# Antibody mutations at a charged helix of ribosomal protein bL28

A glutamate on a helix of the target, large ribosomal subunit protein bL28, formed salt bridges with three arginines of the starting antibody Fv. All structures and binding effects described here were computed, not measured.

Target sequence: MARVCQITGKKTRTGNNVSHANNKTKRTFAPNIQKKRFFLSEENRWVTLKLSTKAIKTISSKGLSAVLEKATAAGYLKKY

Starting binder: VH: EVQLQQSGPVLVKPGASVKISCKASGYTETFLIVHWVRQSNGKSLEWIGRIYPESGSTSYKHNFKDKASLTVDKSSSTAYMELHSLTSEDSAVYYCARNYPQYWGQGTTLTVSS VL: QAVVTQESALTTSPGETVTLTCRSSTGAVTEDHLANWVQEKPDHLFTGLIAGTDVRLPGVPARFSGSLIGDKAALTITGAQTEDEAIYFCALRYNSHRVFGGGTKLTVL

A model of the two together, with the target as the first chain:
Amino acid sequence: MARVCQITGKKTRTGNNVSHANNKTKRTFAPNIQKKRFFLSEENRWVTLKLSTKAIKTISSKGLSAVLEKATAAGYLKKY
Amino acid sequence: EVQLQQSGPVLVKPGASVKISCKASGYTETFLIVHWVRQSNGKSLEWIGRIYPESGSTSYKHNFKDKASLTVDKSSSTAYMELHSLTSEDSAVYYCARNYPQYWGQGTTLTVSS
Amino acid sequence: QAVVTQESALTTSPGETVTLTCRSSTGAVTEDHLANWVQEKPDHLFTGLIAGTDVRLPGVPARFSGSLIGDKAALTITGAQTEDEAIYFCALRYNSHRVFGGGTKLTVL
């Protein structure tokens, strides 16, 4: 099953853009896609996302609310 | 194909409350965030608020905070907006929109007249 | 309160490129405003075109694109068609709510 970033839609498994990097990632999958909770202060609740490390940095720089709305508009995130 | 069916037109007197429904069909997945918007005099649109169906969490524009109450019935895939203490200034066409601005209901005309 | 301003009307011809703009009274429009574009056709038929500034929604023709140009959000129709004659609304996000512009009536002659 492919693991997909809910923020960017990027996949981190084989089958899309197979490369030599797949051999390097067989040890763990965690550095690219991980499950993390974020506090959405606008709604006073926690949101759980499966996302890449790059997406985590994007949330930090652009804000959780804006990132969630754009990801949902793009279709990568069904609900939050 | 996604379709949003809203309840029919409503004529009421000032001071009344009404409940407008927005039923989704054609969905095979969980509920999506529902936004509510109104259009007065066939011109400007006003965003009223949104509801996240899974948690029931709501967000309202502050001038609608005491005017509107948003709820959802997951079992029937129906979102509701109740409008309170109506005045003639609330006369408008009210729309639900799901999945951001992608899908819109057909509108519900509300007329508040003495 | 924020005011969102759009051209009231624009005229174009089939095949031409036309750009509609969306300005915020609070300053430059940025990615955080998550500009949405919505099309209204006769009989109150509303359809979403663009969300999140530049994301084309499913089923929307490729001639529609969203962007930031200068300090405004923009909807560009590259190669306008007669069926694109409609009213176009933008909406900008401020904190947790949205404000719509007054709409631009696009005529395609």

That glutamate was target Glu69. Residues labelled heavy or light belong to the binder, and all others to the target. Numbering is sequential along each chain and follows no antibody scheme. Each design was built from and compared with the reference, the best design up to that point.

## Heavy Arg50 to Lys, heavy Ser57 to Arg, light Arg93 to Trp

With these mutations introduced, binding was predicted to weaken. Heavy Arg50 had paired with target Glu43 and Glu69, light Arg93 with Glu69, and heavy Ser57 had hydrogen-bonded to Glu43. The design could not be placed reliably, so lost charge near Glu69 was only a possible cause.

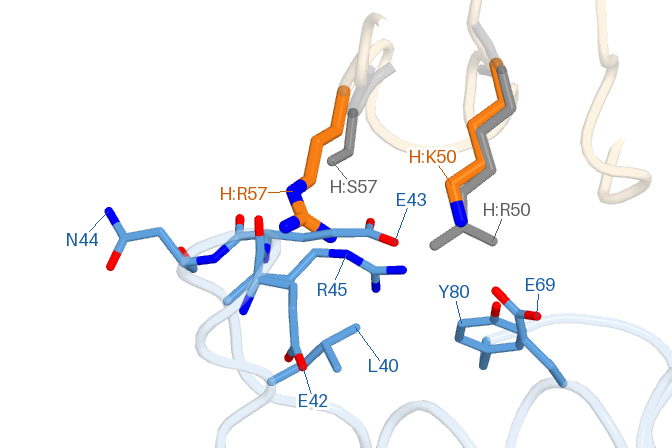
Heavy Arg50 to Lys and Ser57 to Arg, overlaid on the reference pose near target Glu43 and Glu69, with old side chains gray, new ones orange and target residues blue. These views use one predicted model apiece and draw its polar contacts as dashes; the text goes by what most predictions agree on, which may be fewer bonds.

## Heavy Glu54 to Pro, heavy Tyr100 to Gln, light Leu34 to Gln

For this design, predicted affinity fell. Heavy Glu54 had formed a salt bridge with target Lys79, light Leu34 had rested against Ala66 and Glu69, and heavy Tyr100 had lacked a consistent partner. No dependable pose emerged to show what replaced those contacts.

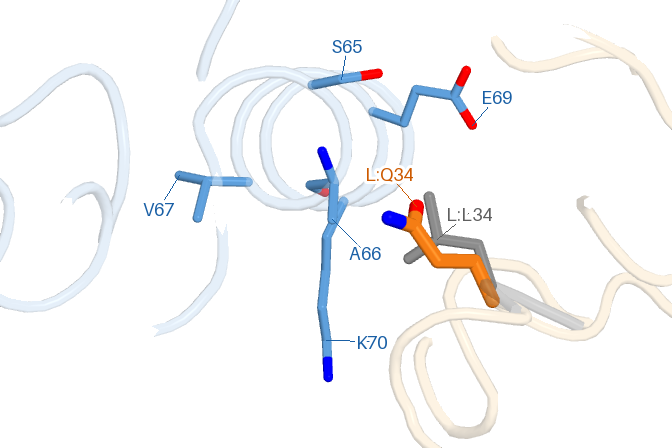
Light Leu34 to Gln, overlaid on the reference pose beside target Ala66, Glu69 and Lys70.

## Heavy Glu29 to Trp

The tryptophan design kept its predicted affinity, and the reference stood. Neither side chain at this CDR-H1 position engaged the target consistently, which probably explained the tolerance.

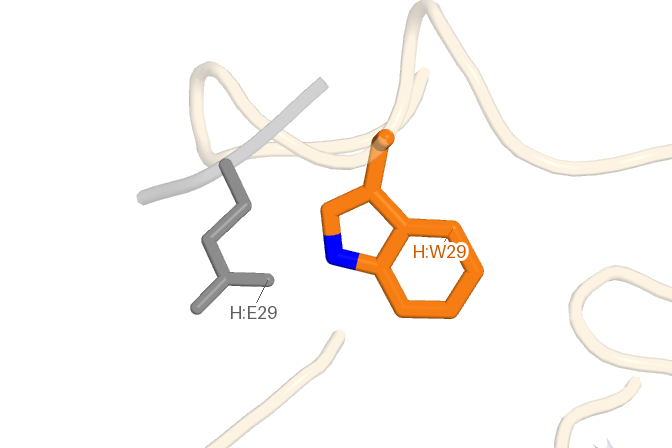
Heavy Glu29 to Trp, with no target residue near enough to draw.

## Heavy Asn99 to Tyr

With tyrosine introduced here, binding was predicted to improve, and this design became the reference. In CDR-H3, the asparagine had grazed target Thr72, whereas the tyrosine grazed Glu69. Heavy Ser57 gained a hydrogen bond to the Glu42 backbone, while heavy Arg50 lost its salt bridge with Glu43. These exchanges did not clearly explain the gain.

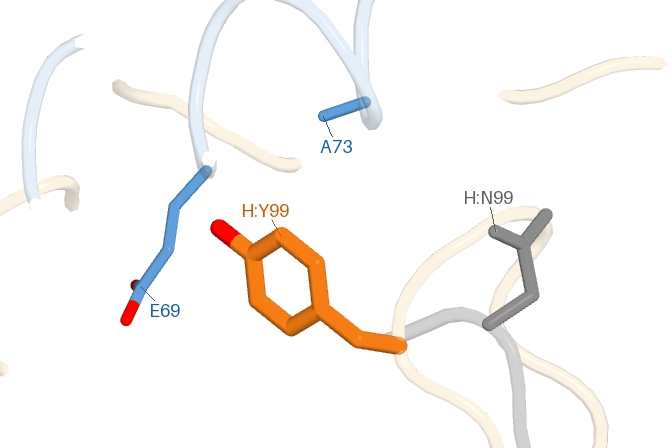
Heavy Asn99 to Tyr near target Glu69 and Ala73.

## Heavy Phe31 to Ile, heavy Tyr100 to Val, light Leu57 to Arg

For this combination, computed affinity dropped below the reference. Heavy Tyr100 had covered target Thr72 and Ala73, but valine reached only Ala73. Light Arg57 added a hydrogen bond to the Ala73 backbone, and heavy Ile31 brushed Lys78. The reduced packing may have outweighed these additions.

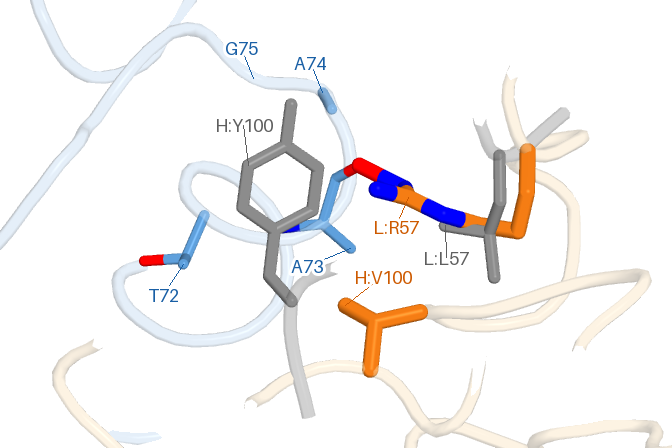
Heavy Tyr100 to Val and light Leu57 to Arg beside target Thr72, Ala73 and Ala74.

## Heavy Tyr52 to Arg, heavy Tyr100 to Pro

This design gained predicted affinity, and both mutations were carried forward. Heavy Tyr52 had lain against target Glu43. Arginine kept that contact, added a salt bridge to it and hydrogen-bonded to Tyr80, although it approached the like-charged Arg45. Heavy Pro100 still covered Thr72 and Ala73, and neighbouring heavy Tyr99 gained a hydrogen bond to the Glu69 backbone. Charge pairing, a stiffer CDR-H3 or both may have helped.

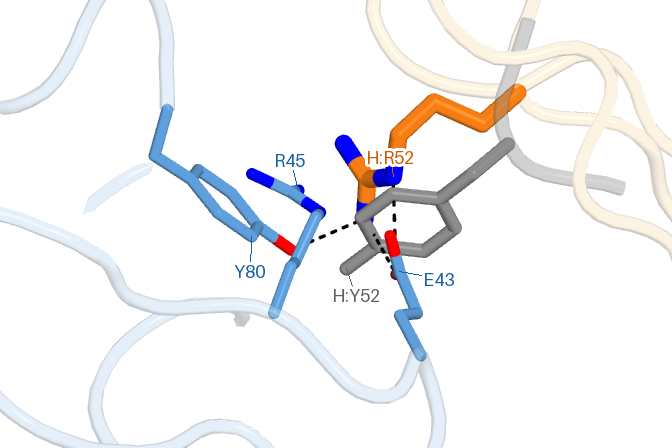
Heavy Tyr52 to Arg among target Glu43, Arg45 and Tyr80.

## Heavy Ser55 to Lys, light Gly52 to Pro

Once these mutations were introduced, modelled binding weakened sharply. Light Gly52 had hydrogen-bonded through its backbone to target Lys70, whereas proline pressed against Glu69 and Lys70 without that bond. Heavy Lys55 lost the serine's faint contact with Glu43. Proline restricts the backbone and lacks an amide hydrogen, making it the likelier culprit, though it was not tested alone.

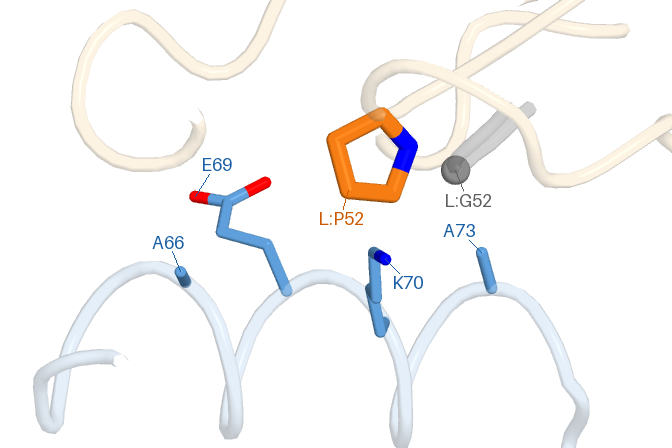
Light Gly52 to Pro beside target Glu69 and Lys70.

## Heavy Ile33 to Phe, light Leu34 to Asn, light Arg93 to Lys

For this design, predicted affinity rose, and all three mutations entered the reference. Heavy Phe33 leaned on target Glu69, where isoleucine had only skimmed Tyr80. Light Asn34 traded the leucine's packing along the helix for a hydrogen bond to the Ala66 backbone. Light Lys93 kept the arginine's contacts with Ser65, Ala66 and Glu69 and added a salt bridge to Glu42. The credit could not be divided among them.

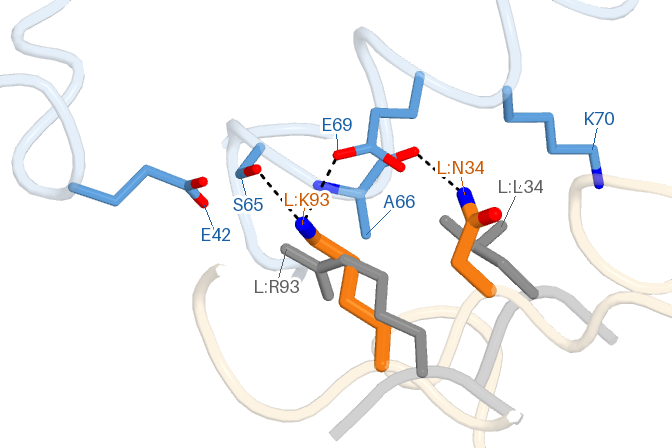
Light Arg93 to Lys and Leu34 to Asn near target Glu42, Ser65, Ala66 and Glu69.

## Heavy Glu29 to Asp

The aspartate design retained its predicted affinity and was not adopted. The shorter acid gave up a marginal contact with target Lys78, again suggesting that this position contributed little.

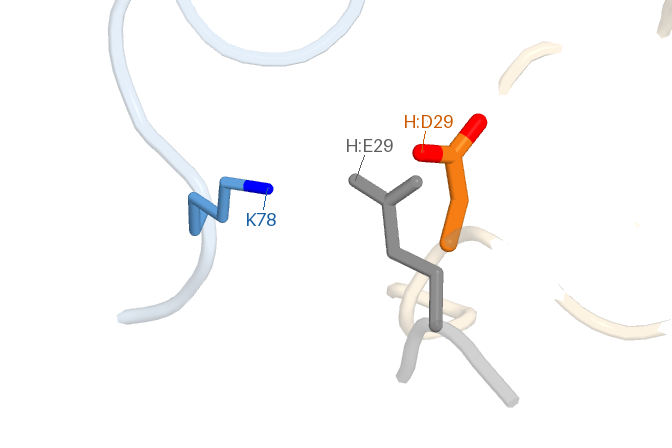
Heavy Glu29 to Asp near target Lys78.

## Heavy Tyr99 to Phe, heavy Pro100 to Asn, light Asp32 to Tyr

With these mutations, binding was expected to stay about the same, and the reference was kept. Heavy Phe99, lacking the hydroxyl, lost its hold on target Glu69, but heavy Asn100 hydrogen-bonded to the backbones of Glu69 and Ala73. Light Tyr32 exchanged a hydrogen bond to the Gly63 backbone for broad packing that included Thr58, Val67 and Lys70. Gains and losses may have cancelled.

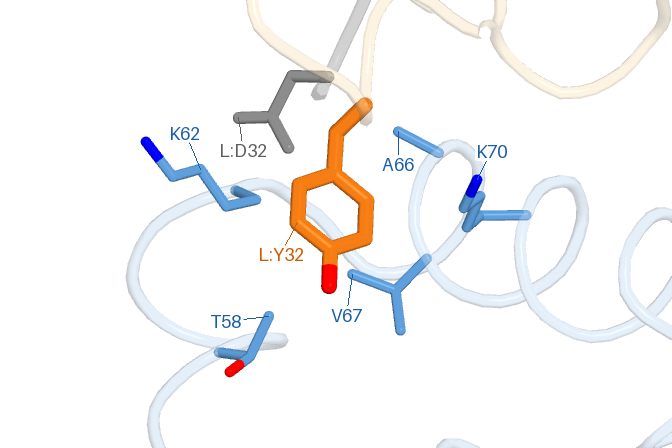
Light Asp32 to Tyr beside target Thr58, Lys62, Ala66, Val67 and Lys70.

## Heavy Glu54 to Met

For the methionine design, computed affinity stayed level, leaving the reference unchanged. By this stage heavy Glu54 only brushed its original partner, target Lys79, so there was probably little to lose. Methionine found no lasting contact.

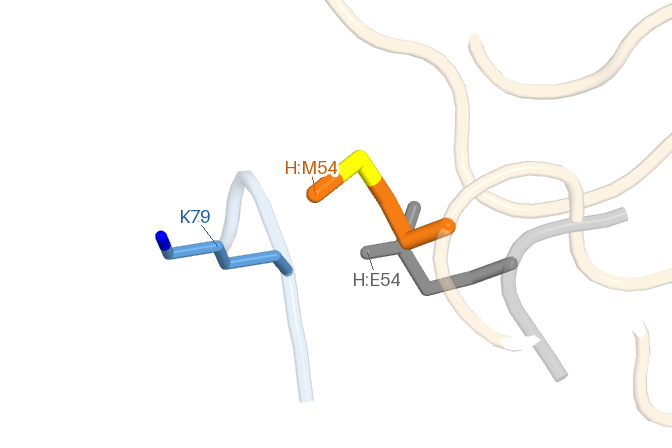
Heavy Glu54 to Met near target Lys79.

## Heavy Leu32 to Asp, light Asn34 to Asp, light Gly52 to Leu

This design lost a great deal of predicted affinity. Heavy Leu32 had nestled against target Thr72 and Tyr80, while light Asn34 and light Gly52 had hydrogen-bonded to the helix. New acids near Glu69 and bulk in place of glycine were plausible liabilities, but there was no trustworthy pose to confirm either.

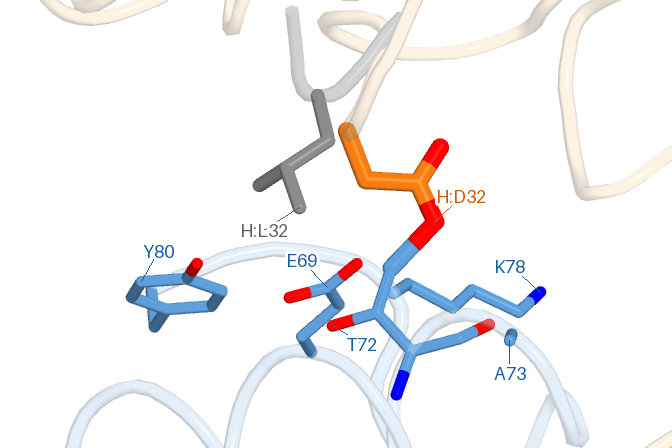
Heavy Leu32 to Asp near target Glu69, Thr72 and Tyr80.

## Heavy Tyr99 to Asn, light Lys93 to Arg

When these two starting residues were restored, binding was predicted to weaken. Heavy Asn99 scarcely reached target Glu69 and lacked the tyrosine's hydrogen bond. Light Arg93 held Glu42 and Ser65 but no longer paired with Glu69. Arginine had made that salt bridge in the starting design, so its fit apparently depended on its neighbours.

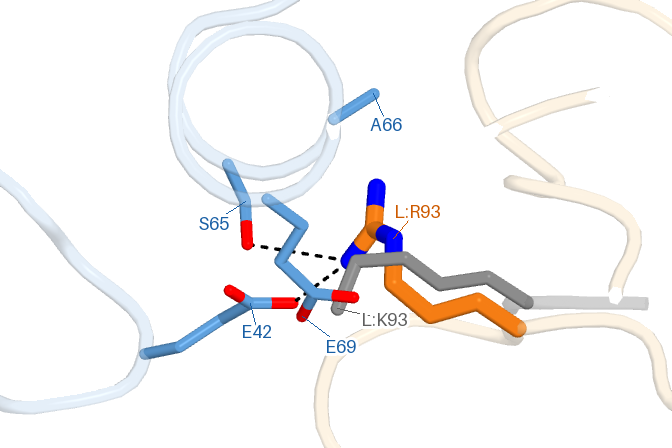
Light Lys93 to Arg near target Glu42, Ser65 and Glu69.

## Light Glu31 to Tyr, light Lys93 to Gly

For this pair, predicted affinity fell steeply. Light Tyr31 touched target Lys62 and Lys70 but could not replace the glutamate's salt bridge to Lys70. Light Gly93 gave up the lysine's contacts with Glu42, Ser65, Ala66 and Glu69. Removing charge pairs at both positions probably drove the loss.

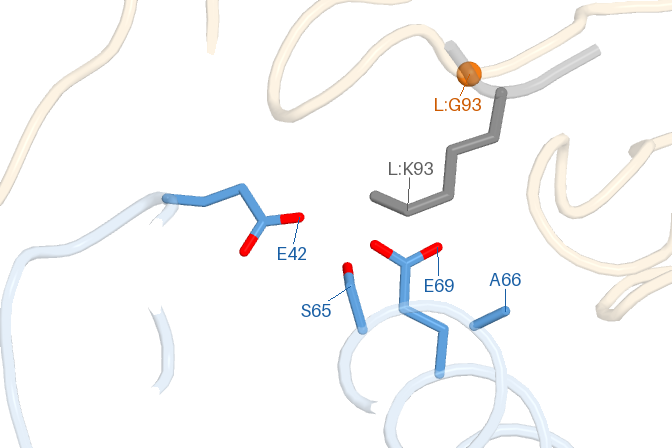
Light Lys93 to Gly beside target Glu42, Ser65, Ala66 and Glu69.

## Heavy Leu32 to Met, light Asn34 to Met

The double methionine design lost predicted affinity. Heavy Met32 kept the leucine's contacts with target Thr72 and Tyr80 and also reached Lys79. Light Met34 lay along the helix without the hydrogen bond to Ala66, and light Asp32 lost its bond to Gly63. The extra packing seemed a poor substitute for these bonds to the target backbone.

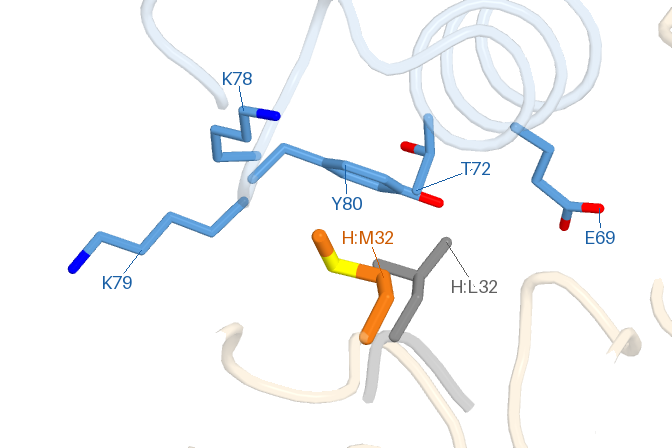
Heavy Leu32 to Met near target Thr72, Lys79 and Tyr80.

## Light Leu57 to Ser, light Asn95 to Phe, light Arg98 to His

With these mutations in place, modelled binding weakened. Light Ser57 lost a slight contact with target Ala73, and light Phe95 settled against Ser41 and Glu42. Light His98, shorter than arginine and usually neutral, lost the salt bridge to Glu69. Heavy Phe33 and heavy Tyr99 also let go of that glutamate, and a new hydrogen bond to it from light Asn34 apparently did not compensate.

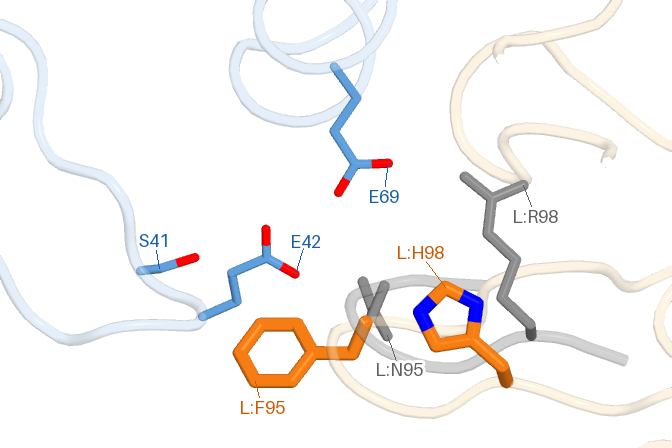
Light Asn95 to Phe and Arg98 to His near target Ser41, Glu42 and Glu69.

## The best design and what the predictions favored

The best design carried heavy Ile33 to Phe, Tyr52 to Arg, Asn99 to Tyr and Tyr100 to Pro, with light Leu34 to Asn and Arg93 to Lys. Its predicted binding was far better than that of the starting binder, and its interface was modelled with moderate confidence.

Final binder: VH: EVQLQQSGPVLVKPGASVKISCKASGYTETFLFVHWVRQSNGKSLEWIGRIRPESGSTSYKHNFKDKASLTVDKSSSTAYMELHSLTSEDSAVYYCARYPPQYWGQGTTLTVSS VL: QAVVTQESALTTSPGETVTLTCRSSTGAVTEDHNANWVQEKPDHLFTGLIAGTDVRLPGVPARFSGSLIGDKAALTITGAQTEDEAIYFCALKYNSHRVFGGGTKLTVL

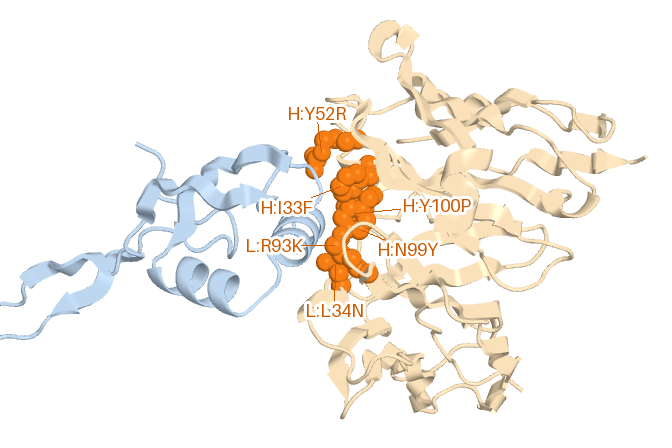
The final complex, with the target pale blue, the binder pale orange and side chains that differ from the start as orange spheres.

The predictions favored surrounding target Glu69 with positive charge from light Lys93 and light Arg98, and with aromatic packing from heavy Phe33 and heavy Tyr99. Only the tyrosine's benefit was shown by a single mutation. Complementary charges continued outward: heavy Arg50 and heavy Arg52 met Glu43, light Lys93 also met Glu42, and light Glu31 and light Asp54 met Lys70.

Along the helix, the favored arrangement had a small amide at light 34 and glycine at light 52 for hydrogen bonding, with nonpolar side chains at heavy 32, heavy 100 and light 55 covering Thr72 to Ala74. Heavy 29 tolerated substitution, as did heavy 54 in the final setting. On the evidence of combined mutations, the predictions argued against removing the charged partners of Glu69 or Lys70, adding acids near Glu69, replacing light Gly52 with proline or leucine, and trading the hydrogen bond of light Asn34 for nonpolar bulk.